Biochemist: The target is a transcriptional regulator with an XRE-family HTH domain: MVRPKSAPPPDWVLARRAVFGARVRDARLYANLTQQAVCERSGLGRATVQEIEAGRAAPTVDTVLLLADAIGIPPGQLFE

The starting antibody Fv, numbered sequentially along each chain, is: VH: EVQLVESGGGLVQPGGSLRLSCAASGFTLSSYAMTWVRQAPGKGLEWVSVIFLTGKTYYADSVKGRFTISRHNSKNTLFLQMNSLRAEDTAVYYCARLDDDGLMDVWGQGTTVTVSS VL: DIQMTQSPSSLSASVGDRVTITCRASQSIGNELNWYQQKPGKAPKLLIFAASSLETGAPSRFSGSGSGTDFTLTISSLQPEDFATYYCQQKSKGVIYTFGQGTKLEIK

Folding the sequences together gives this model.
Amino acid sequence: MVRPKSAPPPDWVLARRAVFGARVRDARLYANLTQQAVCERSGLGRATVQEIEAGRAAPTVDTVLLLADAIGIPPGQLFE
Amino acid sequence: EVQLVESGGGLVQPGGSLRLSCAASGFTLSSYAMTWVRQAPGKGLEWVSVIFLTGKTYYADSVKGRFTISRHNSKNTLFLQMNSLRAEDTAVYYCARLDDDGLMDVWGQGTTVTVSS
Amino acid sequence: DIQMTQSPSSLSASVGDRVTITCRASQSIGNELNWYQQKPGKAPKLLIFAASSLETGAPSRFSGSGSGTDFTLTISSLQPEDFATYYCQQKSKGVIYTFGQGTKLEIK
């Protein structure tokens, strides 16, 4: 059970994370929602939303589902 | 310092075409949604178009089908291709950056487009 | 769909006056209303967002209030540099930004 923190993801994953963040931000802006409004609806922290949209965080599946619900979109839209 | 500088305006005949440029400095243009807003002489502000981070674009009904917003990330530059120009397109054209919450927080100085016979 | 109507279209006032400009939306927009200042020959500048929040760097004599359909911009003590046209703008519907027709403020 002595596992170090995970290695950094490969570059192709980091690139796809950046695209995911852009999709979250575009979907939120299209819905005319502030980052704070998404935080209030989802229970996520403001820094969490900011880092996800910037492509600097790796959200859990639960976080992705909460974001999609707060924005009012199907979660699959964030991956297409 | 964060700046936007428009160029490419000029005199053009109805039915003509023109391409406006908006050079960004002090920030990475592809990290923000970008928009064009115009102002006819002596008139108010009218939103024209937006390009989002993923490259999705949206247009005001008055320009849809005639104008195309685009960007070149390597040049850090936003463009507005204007085709089938009409006299009512005569205006000062501003580019603006949308911040994290969709506010137009940085504007260029504008470039003037005149459409007349 | 949503129309923004400002009043008055223009006004003249003296330095030191309290000035109020109004903006009415044709439907409720919550607090999703912004105010811009545009001086002659210059690009617009954001003053107020979310109806009442002052943008960084904007003078504290500017304030905004309202929600729903009726909004006001107030200048508590008019200064000579406040000669400008003021626009309200809504952003509550999709990607469409709608500006009011503007209020031209002239200083006597």

Structural biologist: Every structure and outcome here is predicted, and none is measured.

Biochemist: With H: and L: marking the antibody's heavy and light chains, and target residues unprefixed, what does H:L53R do in CDR-H2?

Structural biologist: The modelled interface deteriorates sharply. H:Leu53 rests against Ala22 and Arg25 on a target helix, and its backbone hydrogen-bonds to Asp26. Arginine keeps those contacts and adds a bond to the Glu53 backbone, but it brings a positive charge close to Arg25. Repulsion probably outweighs the gain.

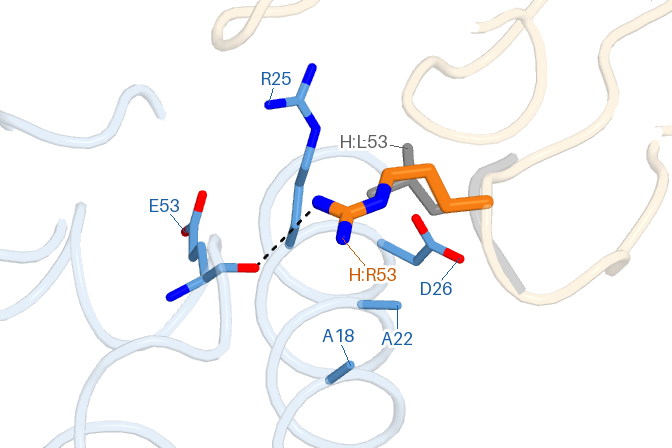
H:L53R is shown near Ala22, Arg25, Asp26 and Glu53, with the old side chain gray, the new one orange and target residues blue. These views use one predicted model apiece and draw its polar contacts as dashes; the discussion ignores those that don't recur across predictions.

Biochemist: What about H:Y58H in CDR-H2, with H:D99L and H:D100S in CDR-H3?

Structural biologist: That trial is computed to be strongly unfavorable. In the incumbent, still the starting design, H:Tyr58 lies against Tyr30, H:Asp99 grazes Arg25, and H:Asp100 forms a salt bridge with Arg25. The variant cannot be placed reliably, so its contacts are unknown and no single swap takes the blame.

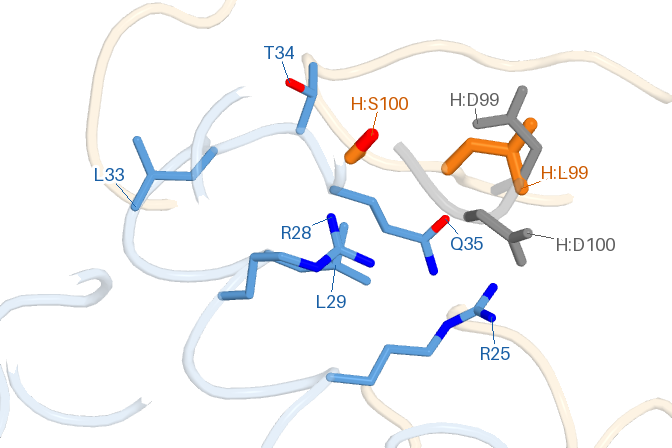
H:D100S and H:D99L are laid onto the earlier design's pose near Arg25, Arg28 and Gln35.

Biochemist: How does L:K91R fare in CDR-L3?

Structural biologist: It is computed to be neutral, so the incumbent stays. L:Lys91 contacts the target's loop residue Asn32 and bonds to it through its own backbone. Arginine keeps this and adds hydrogen bonds to Asn32 and the Leu29 backbone, without evident benefit.

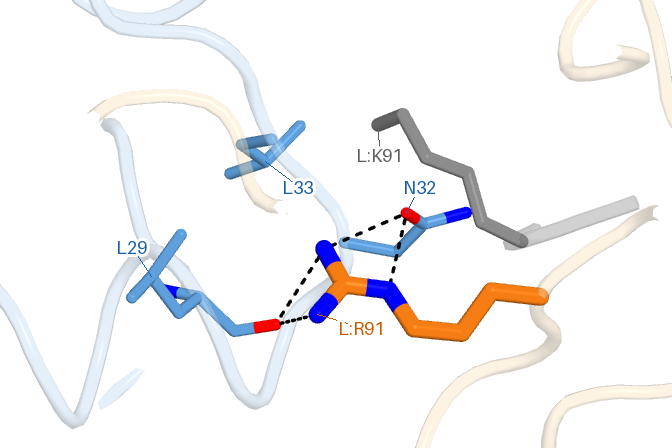
L:K91R is shown beside Leu29, Asn32 and Leu33.

Biochemist: And H:T54N, H:D100S and L:V95Y together?

Structural biologist: The modelled interface deteriorates badly. In CDR-H2, H:Asn54 still bonds to Asp26 but loses threonine's packing against Ala22 and Arg23. H:Ser100 keeps the backbone bond to Arg28 while giving up the Arg25 salt bridge and the Gln35 contact. L:Tyr95 meets Tyr30, as valine does. Either heavy-chain loss could matter, but the swaps aren't separated.

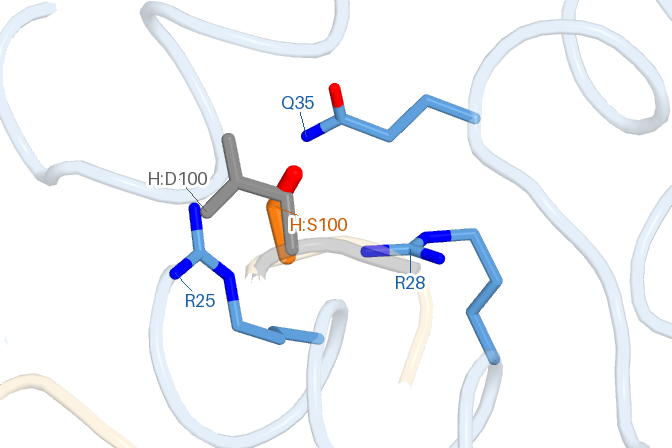
H:D100S is shown with Arg25, Arg28 and Gln35.

Biochemist: What happens with H:L53E plus H:D101F?

Structural biologist: The pair is computed to be highly unfavorable. In CDR-H3, H:Asp101 pairs with Arg28, touches Thr34 and bonds to the Gln35 backbone. A phenyl ring can supply neither the charge nor that bond, though this is inference, since the variant has no dependable pose.

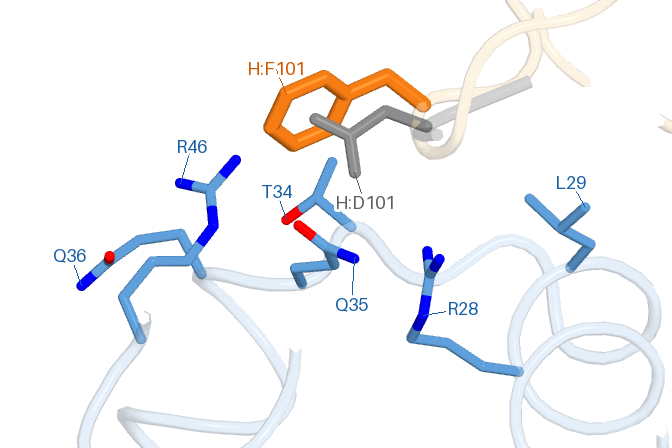
H:D101F is overlaid on the earlier design's pose near Arg28, Thr34, Gln35 and Arg46.

Biochemist: What does H:D100E do alone?

Structural biologist: The modelled interface improves, and this becomes the incumbent. Glutamate retains the backbone bond to Arg28 and the packing against Gln35, but drops the Arg25 salt bridge. Carrying the same charge on a longer arm may suit this arginine-rich surface, although the contacts don't establish why it helps.

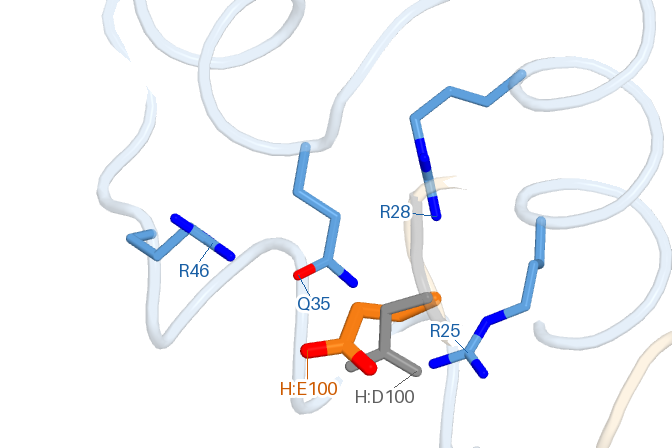
H:D100E is shown among Arg25, Arg28, Gln35 and Arg46.

Biochemist: How about H:L53F with L:G94K in CDR-L3?

Structural biologist: This is computed to be unfavorable. H:Phe53 keeps leucine's contacts and reaches Leu29, while L:Lys94 leans on Tyr30, which glycine only brushes. However, L:Lys91 loses a hydrogen bond that it makes to the Leu29 backbone in the incumbent. The added bulk may shift the fit.

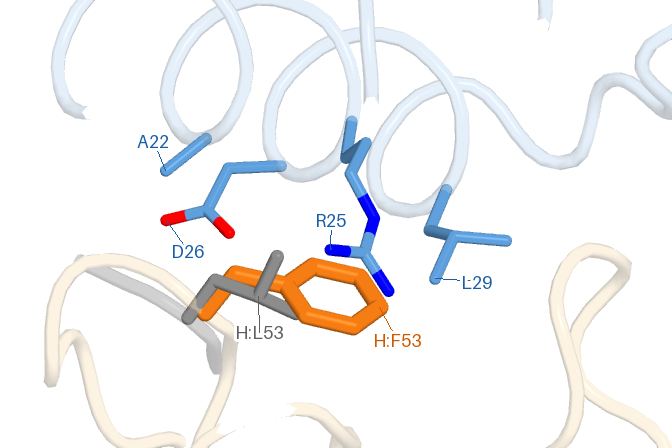
H:L53F is shown against Ala22, Arg25, Asp26 and Leu29.

Biochemist: And H:D101S by itself?

Structural biologist: The modelled interface deteriorates steeply. In the incumbent, H:Asp101 forms salt bridges with both Arg28 and Arg46, alongside its Thr34 and Gln35 contacts. Serine merely skims Arg28, Leu29 and Thr34. Because this swap stands alone, it points to the carboxylate as an anchor.

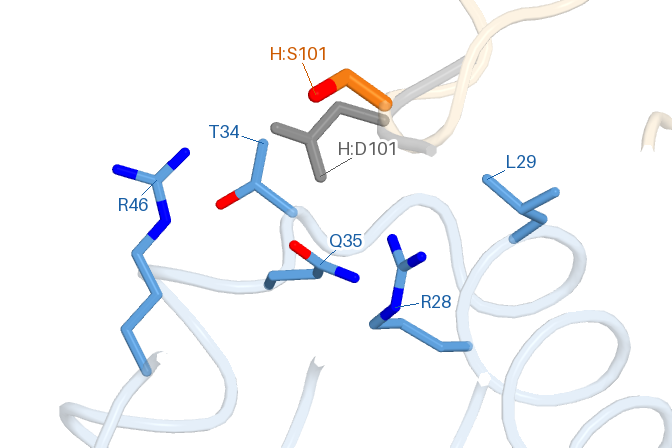
H:D101S is shown with Arg28, Thr34, Gln35 and Arg46.

Biochemist: What comes of combining H:F52N, H:L53Q and L:K91D?

Structural biologist: The combination is computed to be very unfavorable. In CDR-H2, H:Phe52 spreads across Asp26, Leu29 and Tyr30, next to H:Leu53. Making both polar plausibly erodes packing on the helix, and L:Asp91 reverses a charge as well. No trustworthy pose emerges to distinguish these explanations.

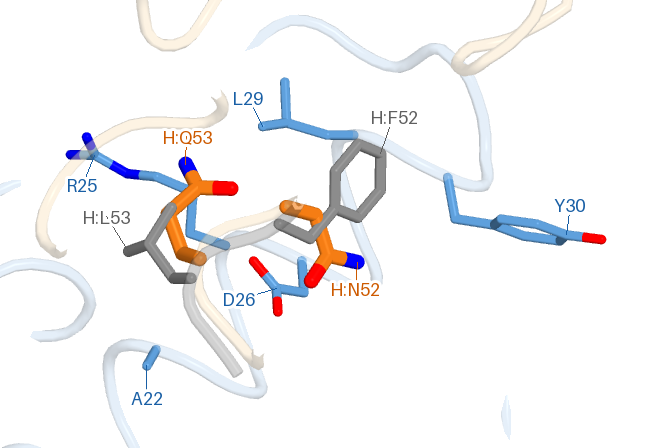
H:L53Q and H:F52N are laid onto the earlier design's pose near Ala22, Asp26, Leu29 and Tyr30.

Biochemist: What is the effect of H:T54I?

Structural biologist: The modelled interface holds level, and the incumbent keeps threonine. Isoleucine loses the side-chain hydrogen bond to Asp26, but preserves the backbone bond and the packing against Ala22 and Arg23. The hydroxyl seems dispensable when a branched side chain fills that space.

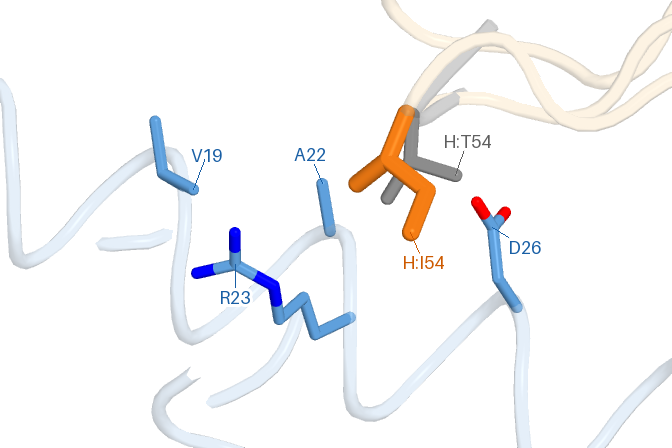
H:T54I is shown near Val19, Ala22, Arg23 and Asp26.

Biochemist: What about H:D105E, L:E32N and L:E55Q?

Structural biologist: Together they are computed to be favorable, and all three carry forward. Position H:105 in CDR-H3 and position L:55 in CDR-L2 make no consistent target contact before or after. In CDR-L1, L:Asn32 only grazes the target's Asn32, as glutamate does. The set removes two negative charges, but the contacts don't explain the gain.

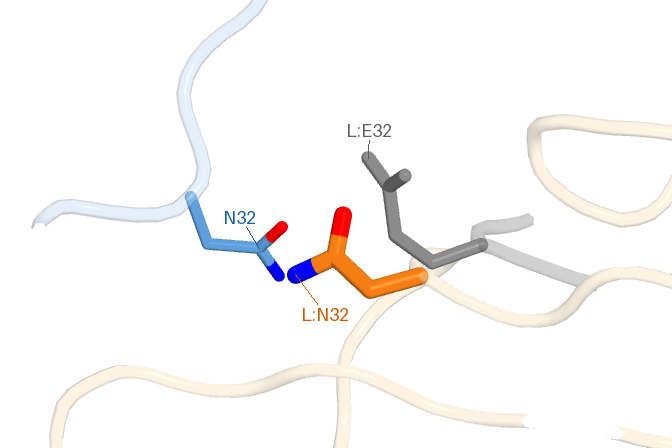
L:E32N is shown beside the target's Asn32.

Biochemist: How does H:L53T with L:K91N turn out?

Structural biologist: Here the modelled interface deteriorates markedly. H:Thr53 hydrogen-bonds to Asp26 but abandons Ala22 and Arg25. L:Asn91 adds a bond to Asn32 while losing the one to the Leu29 backbone, and H:Phe52 comes off Tyr30. These shorter side chains apparently cannot make up for the lost reach and packing.

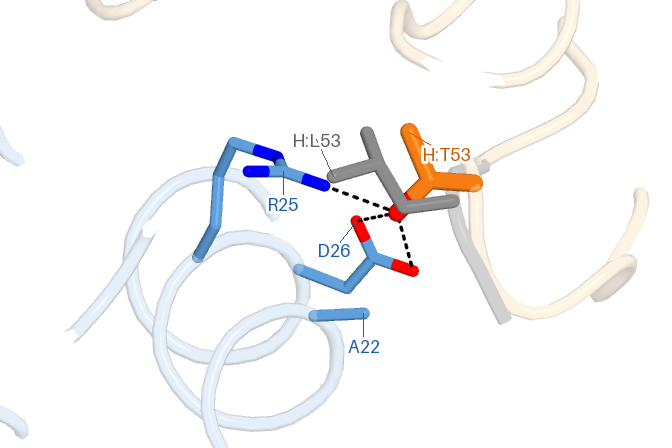
H:L53T is shown with Ala22, Arg25 and Asp26.

Biochemist: And H:F52K, H:Y58L and L:K91Q?

Structural biologist: They are computed to be severely unfavorable. H:Lys52 gains a salt bridge with Asp26 but leaves Leu29 and Tyr30. H:Leu58 loses steady contact, and L:Gln91 hardly reaches Asn32. Although L:Lys93 picks up Tyr30 and Asn32, the backbone bonds from H:Leu53 and H:Thr54 to Asp26 disappear. The aromatic rings may help seat the whole CDR-H2 loop, but the light-chain swap could also contribute.

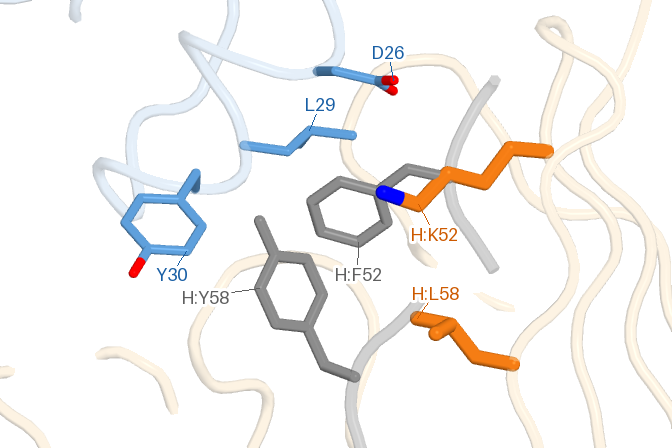
H:F52K and H:Y58L are shown near Asp26, Leu29 and Tyr30.

Biochemist: What do H:A33V in CDR-H1 and L:V95A in CDR-L3 do?

Structural biologist: The modelled interface improves, and both join the incumbent. H:Ala33 lightly touches Leu29, whereas valine brushes Asp26 too. L:Val95 has no stable contact by this stage, and alanine just reaches Tyr30. H:Leu53 also gains packing against Asp26. A subtle reseating is plausible, with neither swap credited individually.

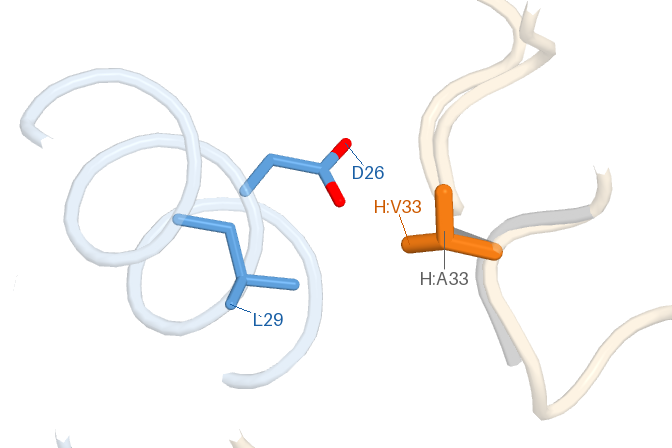
H:A33V is shown beside Asp26 and Leu29.

Biochemist: How about H:T54V?

Structural biologist: It is computed to make little difference, so the incumbent stands. Like isoleucine, valine keeps Ala22, Arg23 and the backbone bond to Asp26 without threonine's hydroxyl bond. H:Phe52 gains contact with Leu29, to no clear advantage.

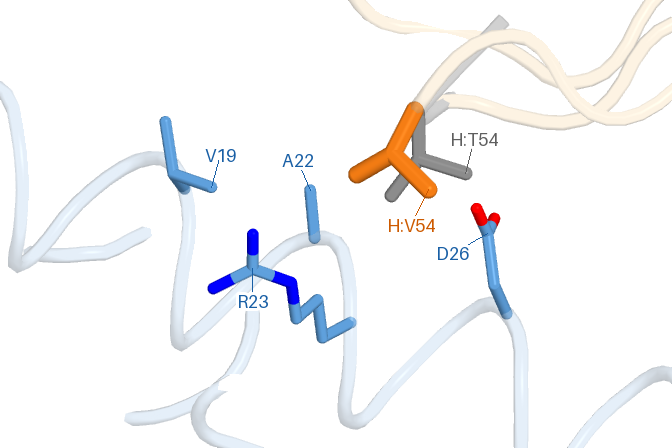
H:T54V is shown with Val19, Ala22, Arg23 and Asp26.

Biochemist: Which design is best overall?

Structural biologist: The one carrying H:A33V, H:D100E, H:D105E, L:E32N, L:E55Q and L:V95A. Its interface is confidently predicted and computed to be far more favorable than the starting one. Its sequence is: VH: EVQLVESGGGLVQPGGSLRLSCAASGFTLSSYVMTWVRQAPGKGLEWVSVIFLTGKTYYADSVKGRFTISRHNSKNTLFLQMNSLRAEDTAVYYCARLDEDGLMEVWGQGTTVTVSS VL: DIQMTQSPSSLSASVGDRVTITCRASQSIGNNLNWYQQKPGKAPKLLIFAASSLQTGAPSRFSGSGSGTDFTLTISSLQPEDFATYYCQQKSKGAIYTFGQGTKLEIK

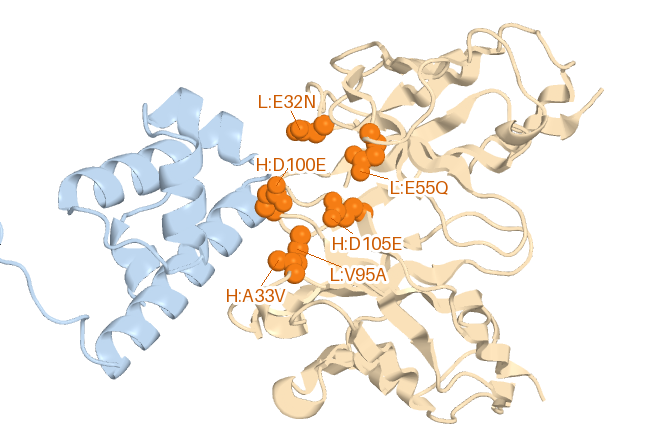
The final complex shows the target in pale blue and the binder in pale orange, with side chains that differ from the start as orange spheres.

Biochemist: So what does this target want from a binder?

Structural biologist: The predictions favor acidic CDR-H3 side chains facing its arginines. In the final model, H:Asp101 pairs with Arg28 and bonds to the Gln35 backbone, while the longer H:Glu100 reaches Arg46.

Along the helix, they favor aromatic H:Phe52 and H:Tyr58 against Tyr30, and hydrophobic H:Leu53 against Ala22 and Arg25. Position H:54 accepts threonine, valine or isoleucine, all beta-branched, with the loop's backbone bonding to Asp26. At Asn32, position L:91 accepts a long, basic lysine or arginine. Nearby, L:Lys93 rests on Ala31, and L:Gly94 bonds backbone to backbone with Tyr30.

The clearest things to avoid are arginine at H:53 and losing the carboxylate at H:101. Polar replacements at H:52 and serine at H:100 also look costly, though they appear only in combinations. An extra hydrogen bond or salt bridge is no guarantee of better predicted binding, especially when existing packing is lost.